Biochemist: How does an antibody grip a surface where exposed tyrosines and valines lie beside a loop crowded with charge? It has to cover the greasy groups while giving the charged ones partners or leaving them in water. The target is an S1 motif domain-containing protein from Lachnospiraceae, and the binder is an antibody Fv, numbered sequentially along each chain.

Target: MLVRILNVRRESLEGMGVNADVKSVTQDTQHENLKKCRVQSKYAGKVTDVYNGVVYIRLSNGANAVAYACYDYRTPGEKDDVSFAVTKIDEERGVAVGIITRIIRQNL

Starting binder: VH: QVQLQQPGAELVKPGASVKLSCKASGYPFTYSAMHWVKQRPGRGLEWIGRIYFNTRKTAYNEKFKSKATLTVDKPSSTAYMALSSLTSADSAVYYCARLADEFGPGDNYWGQGTTLTVSS VL: QAVVTQESALTTSPGETVTLTCRSSTGAVTDGYDPNWVQEKPDHLFTGLIGGRNNRVPGVPARFSGSLIGDKAALTITGGQTEDEAIYFCALGYGKHWVFGGGTKLTVL

Structure prediction before any mutation:
Amino acid sequence: MLVRILNVRRESLEGMGVNADVKSVTQDTQHENLKKCRVQSKYAGKVTDVYNGVVYIRLSNGANAVAYACYDYRTPGEKDDVSFAVTKIDEERGVAVGIITRIIRQNL
Amino acid sequence: QVQLQQPGAELVKPGASVKLSCKASGYPFTYSAMHWVKQRPGRGLEWIGRIYFNTRKTAYNEKFKSKATLTVDKPSSTAYMALSSLTSADSAVYYCARLADEFGPGDNYWGQGTTLTVSS
Amino acid sequence: QAVVTQESALTTSPGETVTLTCRSSTGAVTDGYDPNWVQEKPDHLFTGLIGGRNNRVPGVPARFSGSLIGDKAALTITGGQTEDEAIYFCALGYGKHWVFGGGTKLTVL
């Protein structure tokens, strides 16, 4: 009952080294942006996605953030401009974690 | 929608290595982990490990630490698991999966699995 | 090493409510264990149902719900249907590591 052979494995082995070098360079920029975030500091940001109650934000300093709460009475939506307060840095995920302190502007 | 795409089957010889792939789409997966799970007949599910796409940080079940190596290619949204020094005990179905935590509620999605057969 | 324990088998009937449980050897299950529930149907068709406590995966029928009952995580199927006959696994997070339960075979007669 064996229908597949080793073609995929051969191709995969040949390509891996080159891809790893390229990825290494681009990863450093994203990591450096997270270092700009300080716990208890506020940053402006734009909502990039809302998924199952979680709000994803790109901060104006380039760092990525995740909000678990929103103190504005309105519900944040994609493309909204928000003020975000950092409560912790999650280095495993590479994100600042915190709360939306207010919605600056909702996109219509 | 969220999709985790895996090849259906791989046939390899004992002592060889294989690299299994899992292409993710339809989700903001950058900050999330990809988990890998082994299923053998009658043995339930065994968690192998996970890797975050953004940071490439890994965690492994100690049982698999010398067997499996997890990597990601962020531009192609693809996670990989390399299995080395294959034996018949490695014959199983291998799944990539999302498992939800406090910052990814409801993020529980599974690939269709890759059936790995290690046979001489 | 943590062990996650589930009922090996349960039987229910169409329209009945059934509850599956998921116990940790380390103590009471809390939200911090991030209980995840997955359904397995033939042939190796895995569908995530619950991702963390009571967070139903988008598109999963409302009859599936997650909760904490006593010291355990629970999956409740309210008004079970014949297509719910399957094997149900739970997974619990222990910091960086995860453990699956042995799975519950649910029979719907």

Structural biologist: At the start, the heavy chain's CDR-H2 meets the target's Glu91–Glu92–Arg93 loop, while CDR-H1 and CDR-H3 reach target Tyr51 and nearby strands. Every structure and outcome here is a computed prediction, with no laboratory measurement behind it.

Biochemist: The starting design is our incumbent, the one to beat. What comes of heavy-chain Arg50Phe, Tyr52Asp and Asp101Asn?

Structural biologist: This candidate is inferior by the score. It gives up two salt bridges, heavy-chain Arg50 to target Glu92 and heavy-chain Asp101 to target Arg93, plus a ring resting against both target residues. Lost charge pairing is a plausible cause, though the candidate cannot be placed reliably.

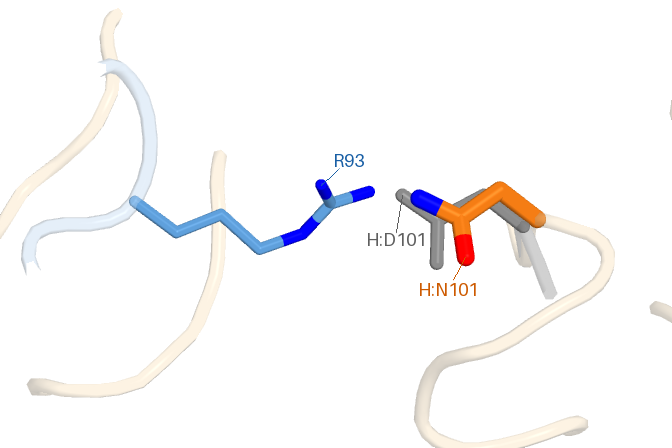
Heavy-chain Asp101Asn is overlaid on the earlier pose near target Arg93, with the old side chain gray, the new one orange and the target blue. Here and below, any dashes link polar atoms that lie close in one sampled model; a bond that most other predictions lack is treated as absent in the text.

Biochemist: And heavy-chain Arg56Gln with Tyr109Leu?

Structural biologist: The pair is predicted to be harmless, and the incumbent stays. The old side chains' hydrogen bonds to target Gln27 and Tyr51 disappear, while a shifted pose gives heavy-chain Tyr31 a backbone hydrogen bond to target Arg93. The lost bonds seem dispensable or compensated.

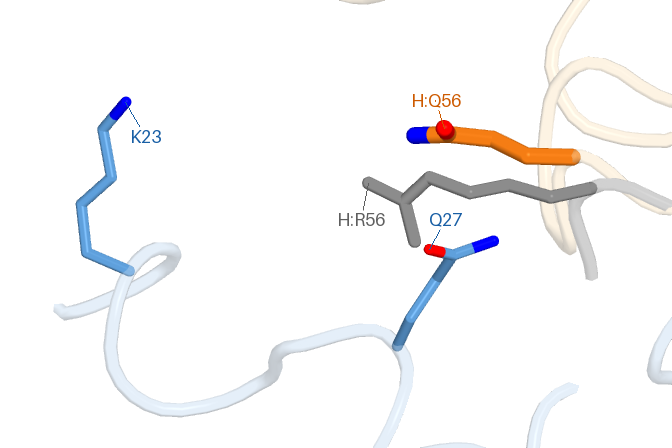
Heavy-chain Arg56Gln is shown with target Lys23 and Gln27.

Biochemist: What about heavy-chain Tyr52Asn with light-chain Pro58Trp?

Structural biologist: They are predicted to destabilize the complex. Asparagine removes the ring lying against target Glu92 and Arg93, and tryptophan adds bulk where the CDR-L2 proline only grazes target Tyr51 and Asn52. With no trustworthy pose, either could be responsible.

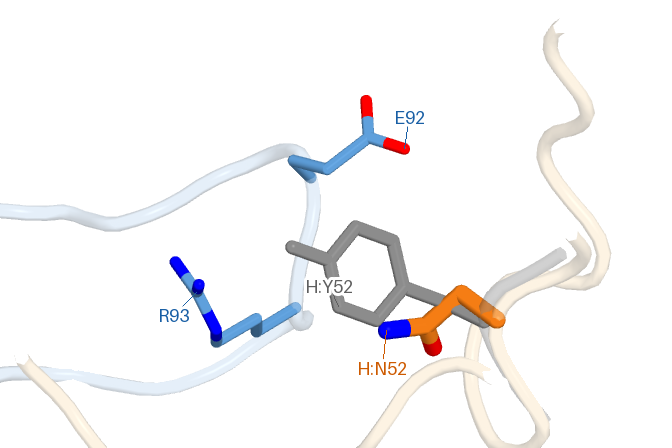
Heavy-chain Tyr52Asn appears with target Glu92 and Arg93.

Biochemist: How do heavy-chain Tyr52Arg and Phe103Val fare with light-chain Pro58Tyr?

Structural biologist: The combination is predicted to be harmful. Two interface rings go, including the CDR-H3 phenylalanine covering target Val66, Tyr68 and Val97. Reduced packing may be the cost, but the new contacts are uncertain.

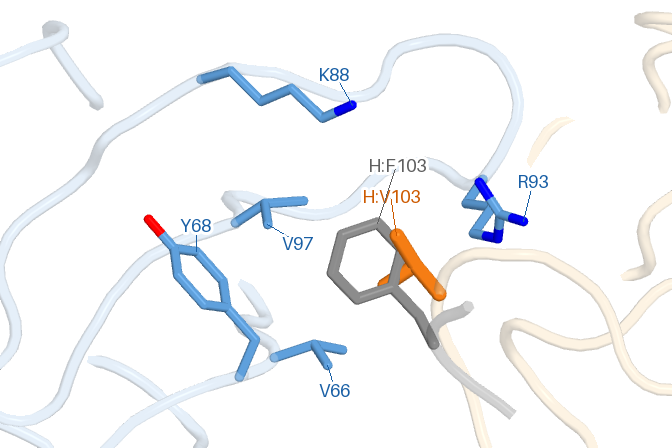
Heavy-chain Phe103Val is overlaid on the earlier pose near target Val66, Tyr68 and Val97.

Biochemist: Suppose histidines come in, as heavy-chain Tyr31His, Thr55His and Arg56His?

Structural biologist: That candidate is far inferior by the score. The original residues hydrogen-bond to target Asn64, the Glu92 backbone and Gln27, respectively. Histidine may not match their geometry, although no dependable pose emerges to show it.

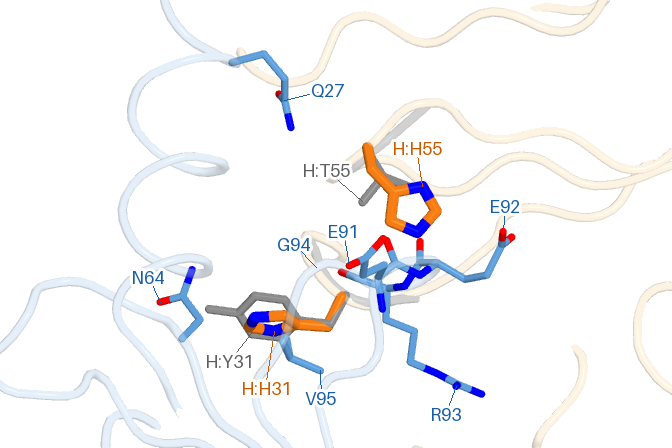
Heavy-chain Tyr31His and Thr55His are overlaid on the earlier pose near target Asn64, Glu92 and Arg93.

Biochemist: What of heavy-chain Lys57Arg and Phe103Asn, with light-chain Pro58Ala?

Structural biologist: The score is about level, so none is kept. Arginine gains a salt bridge to target Glu92, asparagine retains only target Val97 among the ring's partners, and alanine makes no lasting contact. Gain and loss may cancel as the pose shifts.

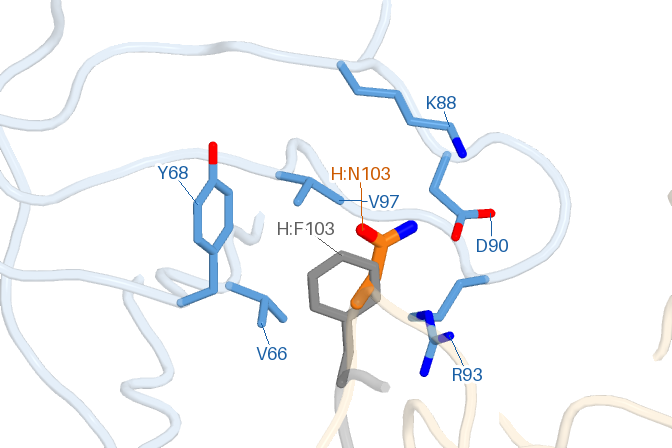
Heavy-chain Phe103Asn is shown with target Val66, Tyr68 and Val97.

Biochemist: And heavy-chain Pro28Met with Tyr52Phe?

Structural biologist: This candidate is superior by the score and becomes the incumbent. Phenylalanine still lies against target Glu92 and Arg93, suggesting that the hydroxyl is unnecessary, while methionine finds no steady partner. The binder shifts, and heavy-chain Tyr31 trades its hydrogen bond to target Asn64 for a backbone one to Arg93, adding packing there and on target Val66. Neither edit can take sole credit.

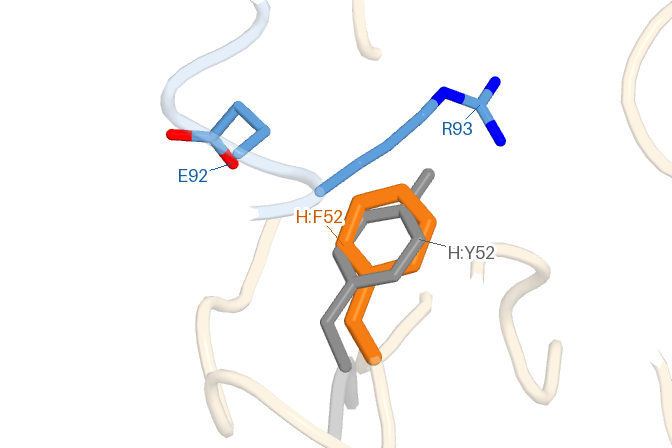
Heavy-chain Tyr52Phe appears beside target Glu92 and Arg93.

Biochemist: What happens with heavy-chain Tyr27Lys, Lys57Arg and Gly106Arg?

Structural biologist: Together they are predicted to stabilize the complex, and all carry forward. Heavy-chain Lys27 keeps the tyrosine's contact with target Tyr51 and adds a salt bridge to Asp49. Heavy-chain Arg57 pairs with target Glu91 and Glu92, where lysine only leans on Glu92. Heavy-chain Arg106, unlike glycine, touches target Val54 and Asn52, with a backbone hydrogen bond to the latter. Matching the target's carboxylates plausibly contributes.

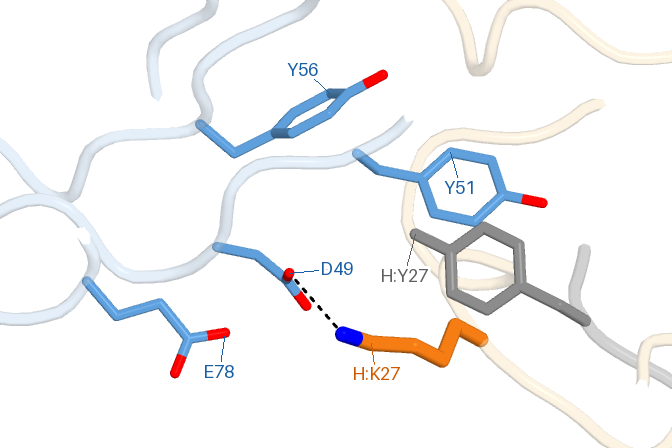
Heavy-chain Tyr27Lys is shown with target Asp49, Tyr51 and Tyr56.

Biochemist: How about heavy-chain Tyr31Phe and Arg57Tyr?

Structural biologist: They are predicted to be harmless, leaving the incumbent in place. Phenylalanine preserves the packing on target Tyr56, Asn64 and Val95 and the backbone bond to Arg93. Tyrosine loses both salt bridges yet still covers the target's glutamates, so packing may substitute for charge there.

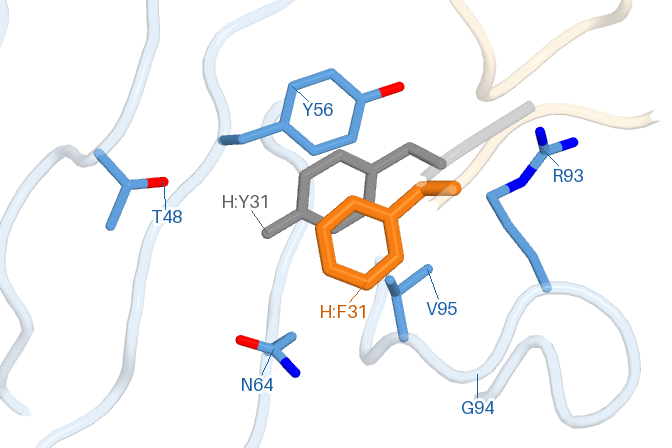
Heavy-chain Tyr31Phe appears among target Tyr56, Asn64, Arg93 and Val95.

Biochemist: And heavy-chain Thr55His, Asp101Glu and Phe103Leu?

Structural biologist: These are predicted to destabilize the complex severely. In the incumbent, threonine bonds to the target's Glu92 backbone, aspartate pairs with its Arg93, and phenylalanine covers its Tyr68 and Val97. No reliable pose results. Thr55His also features in the earlier large drop, which makes it a suspect without isolating it.

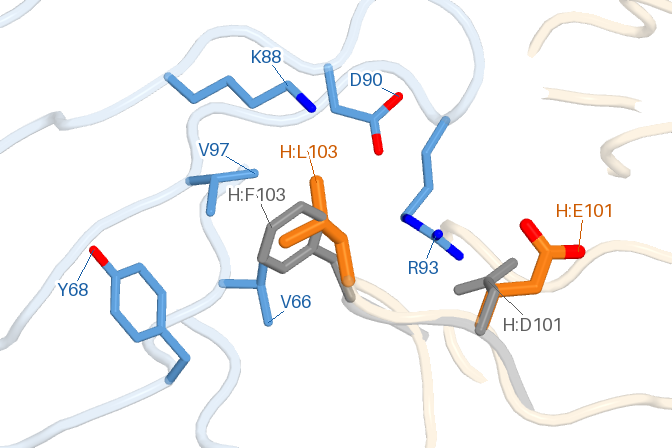
Heavy-chain Phe103Leu and Asp101Glu are overlaid on the earlier pose near target Tyr68, Arg93 and Val97.

Biochemist: Where do heavy-chain Arg57Val and Asp107Ser land?

Structural biologist: By the score, the candidate is inferior. Valine touches only target Glu92 and forms no salt bridge. Serine hydrogen-bonds to target Asn52, abandoning the aspartate's bond and packing with Tyr51. Since the Arg57Tyr candidate manages without those bridges, lost contact with target Glu91 or Tyr51 may matter more.

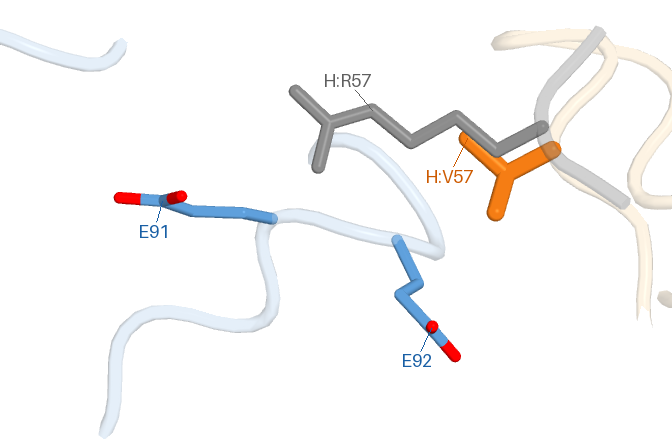
Heavy-chain Arg57Val is shown with target Glu91 and Glu92.

Biochemist: What do heavy-chain Met28Pro and Phe53Pro do?

Structural biologist: They are predicted to be helpful, giving a new incumbent. Neither proline holds a steady contact, and methionine's packing on target Asp49, Tyr51 and Tyr56, acquired along the way, is lost. Heavy-chain Tyr31 moves from target Asn64 and Val95 onto Asp49 and Tyr51, hydrogen-bonding to Asp49. Proline may favor a useful loop shape, but the contacts alone do not explain the gain.

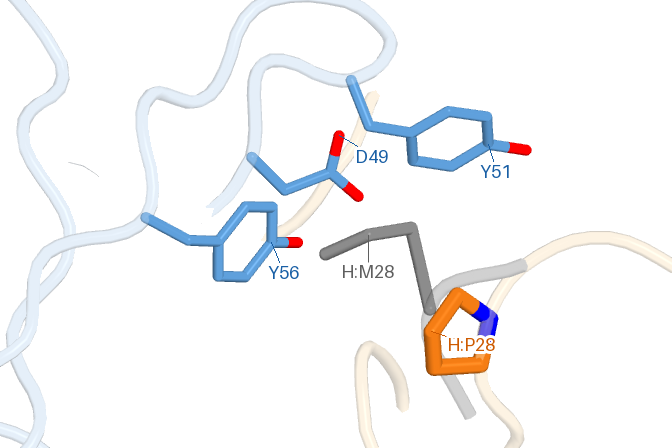
Heavy-chain Met28Pro appears with target Asp49, Tyr51 and Tyr56.

Biochemist: What about heavy-chain Tyr31Trp and Phe103Tyr?

Structural biologist: That pair is predicted to be harmful. Tryptophan keeps the packing but loses the hydrogen bonds to target Asp49 and Arg93. The new tyrosine holds target Lys88 and Val97 but leaves Tyr68. The larger side chains may fit less well.

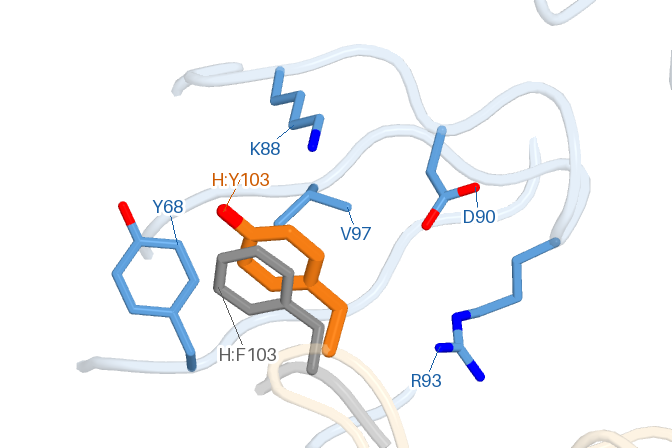
Heavy-chain Phe103Tyr is shown with target Tyr68, Lys88 and Val97.

Biochemist: And heavy-chain Phe103Leu with Gly104Val?

Structural biologist: The result is inferior by the score. Leucine keeps target Val97 but exchanges Tyr68 and Lys88 for Val66 and Arg93, while valine, like glycine, only brushes the target. Heavy-chain Tyr31 loses target Asp49 and Tyr51 as the pose moves, so the cost may arise partly outside CDR-H3.

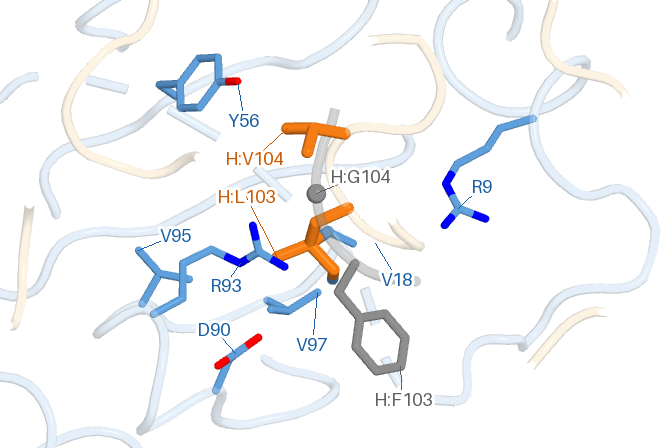
Heavy-chain Phe103Leu and Gly104Val appear near target Tyr56, Arg93 and Val97, with the old binder overlaid on the new pose.

Biochemist: How do heavy-chain Thr55Met, Phe103Asp and Arg106Lys fare?

Structural biologist: They are predicted to be very harmful. Methionine reaches target His31 and Gly94 but forfeits the bond to the Glu92 backbone, and lysine loses the hydrogen bonds to target Asn52. Aspartate pairs with target Lys88 yet sits close to target Asp90. Repulsion and lost hydrogen bonds probably outweigh that new bridge.

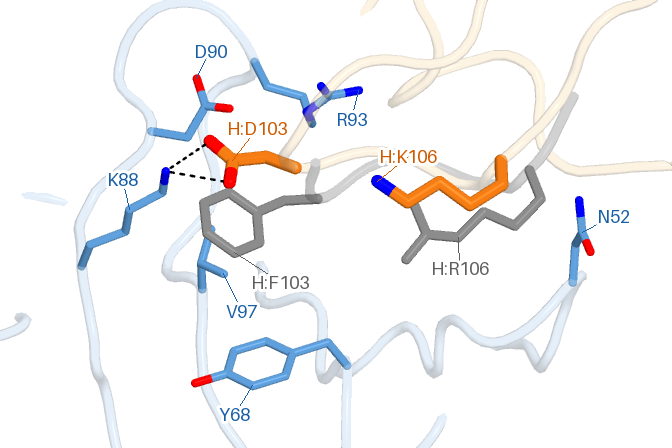
Heavy-chain Phe103Asp and Arg106Lys are shown with target Asn52, Lys88 and Asp90.

Biochemist: Which design is best overall?

Structural biologist: The incumbent, which is far superior to the start by the score. It carries heavy-chain Tyr27Lys, Tyr52Phe, Phe53Pro, Lys57Arg and Gly106Arg, with Pro28 restored.

Final binder: VH: QVQLQQPGAELVKPGASVKLSCKASGKPFTYSAMHWVKQRPGRGLEWIGRIFPNTRRTAYNEKFKSKATLTVDKPSSTAYMALSSLTSADSAVYYCARLADEFGPRDNYWGQGTTLTVSS VL: QAVVTQESALTTSPGETVTLTCRSSTGAVTDGYDPNWVQEKPDHLFTGLIGGRNNRVPGVPARFSGSLIGDKAALTITGGQTEDEAIYFCALGYGKHWVFGGGTKLTVL

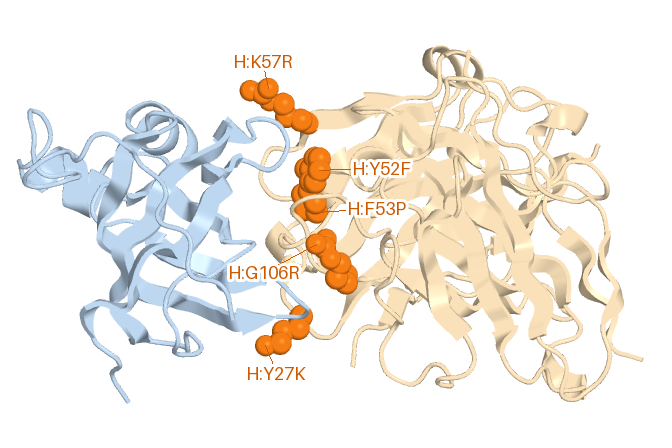
The final complex shows the target in pale blue, the binder in pale orange and the side chains that differ from the start as orange spheres.

Biochemist: So what does this target want from a binder?

Structural biologist: At its charged loop, the predictions favor complementary charge with packing. Heavy-chain Arg50 and Arg57 and light-chain Lys96 meet the glutamates, and heavy-chain Asp101 meets target Arg93. Heavy-chain Phe52 lays a ring against the loop, while the small, polar Asn54 and Thr55 beside it bond to the target's backbone. Tyrosine also appears acceptable at heavy-chain 57.

Around target Asp49, Tyr51 and Asn52, they favor packing and hydrogen bonds from heavy-chain Lys27, Tyr31, Pro105, Arg106 and Asp107. Phenylalanine is the best-supported choice at heavy-chain 103, although one candidate tolerates asparagine.

The predictions argue against losing the ring at heavy-chain 52, adding bulk at heavy-chain 55, or placing an acid beside target Asp90. Because the edits come in groups, each preference remains an inference.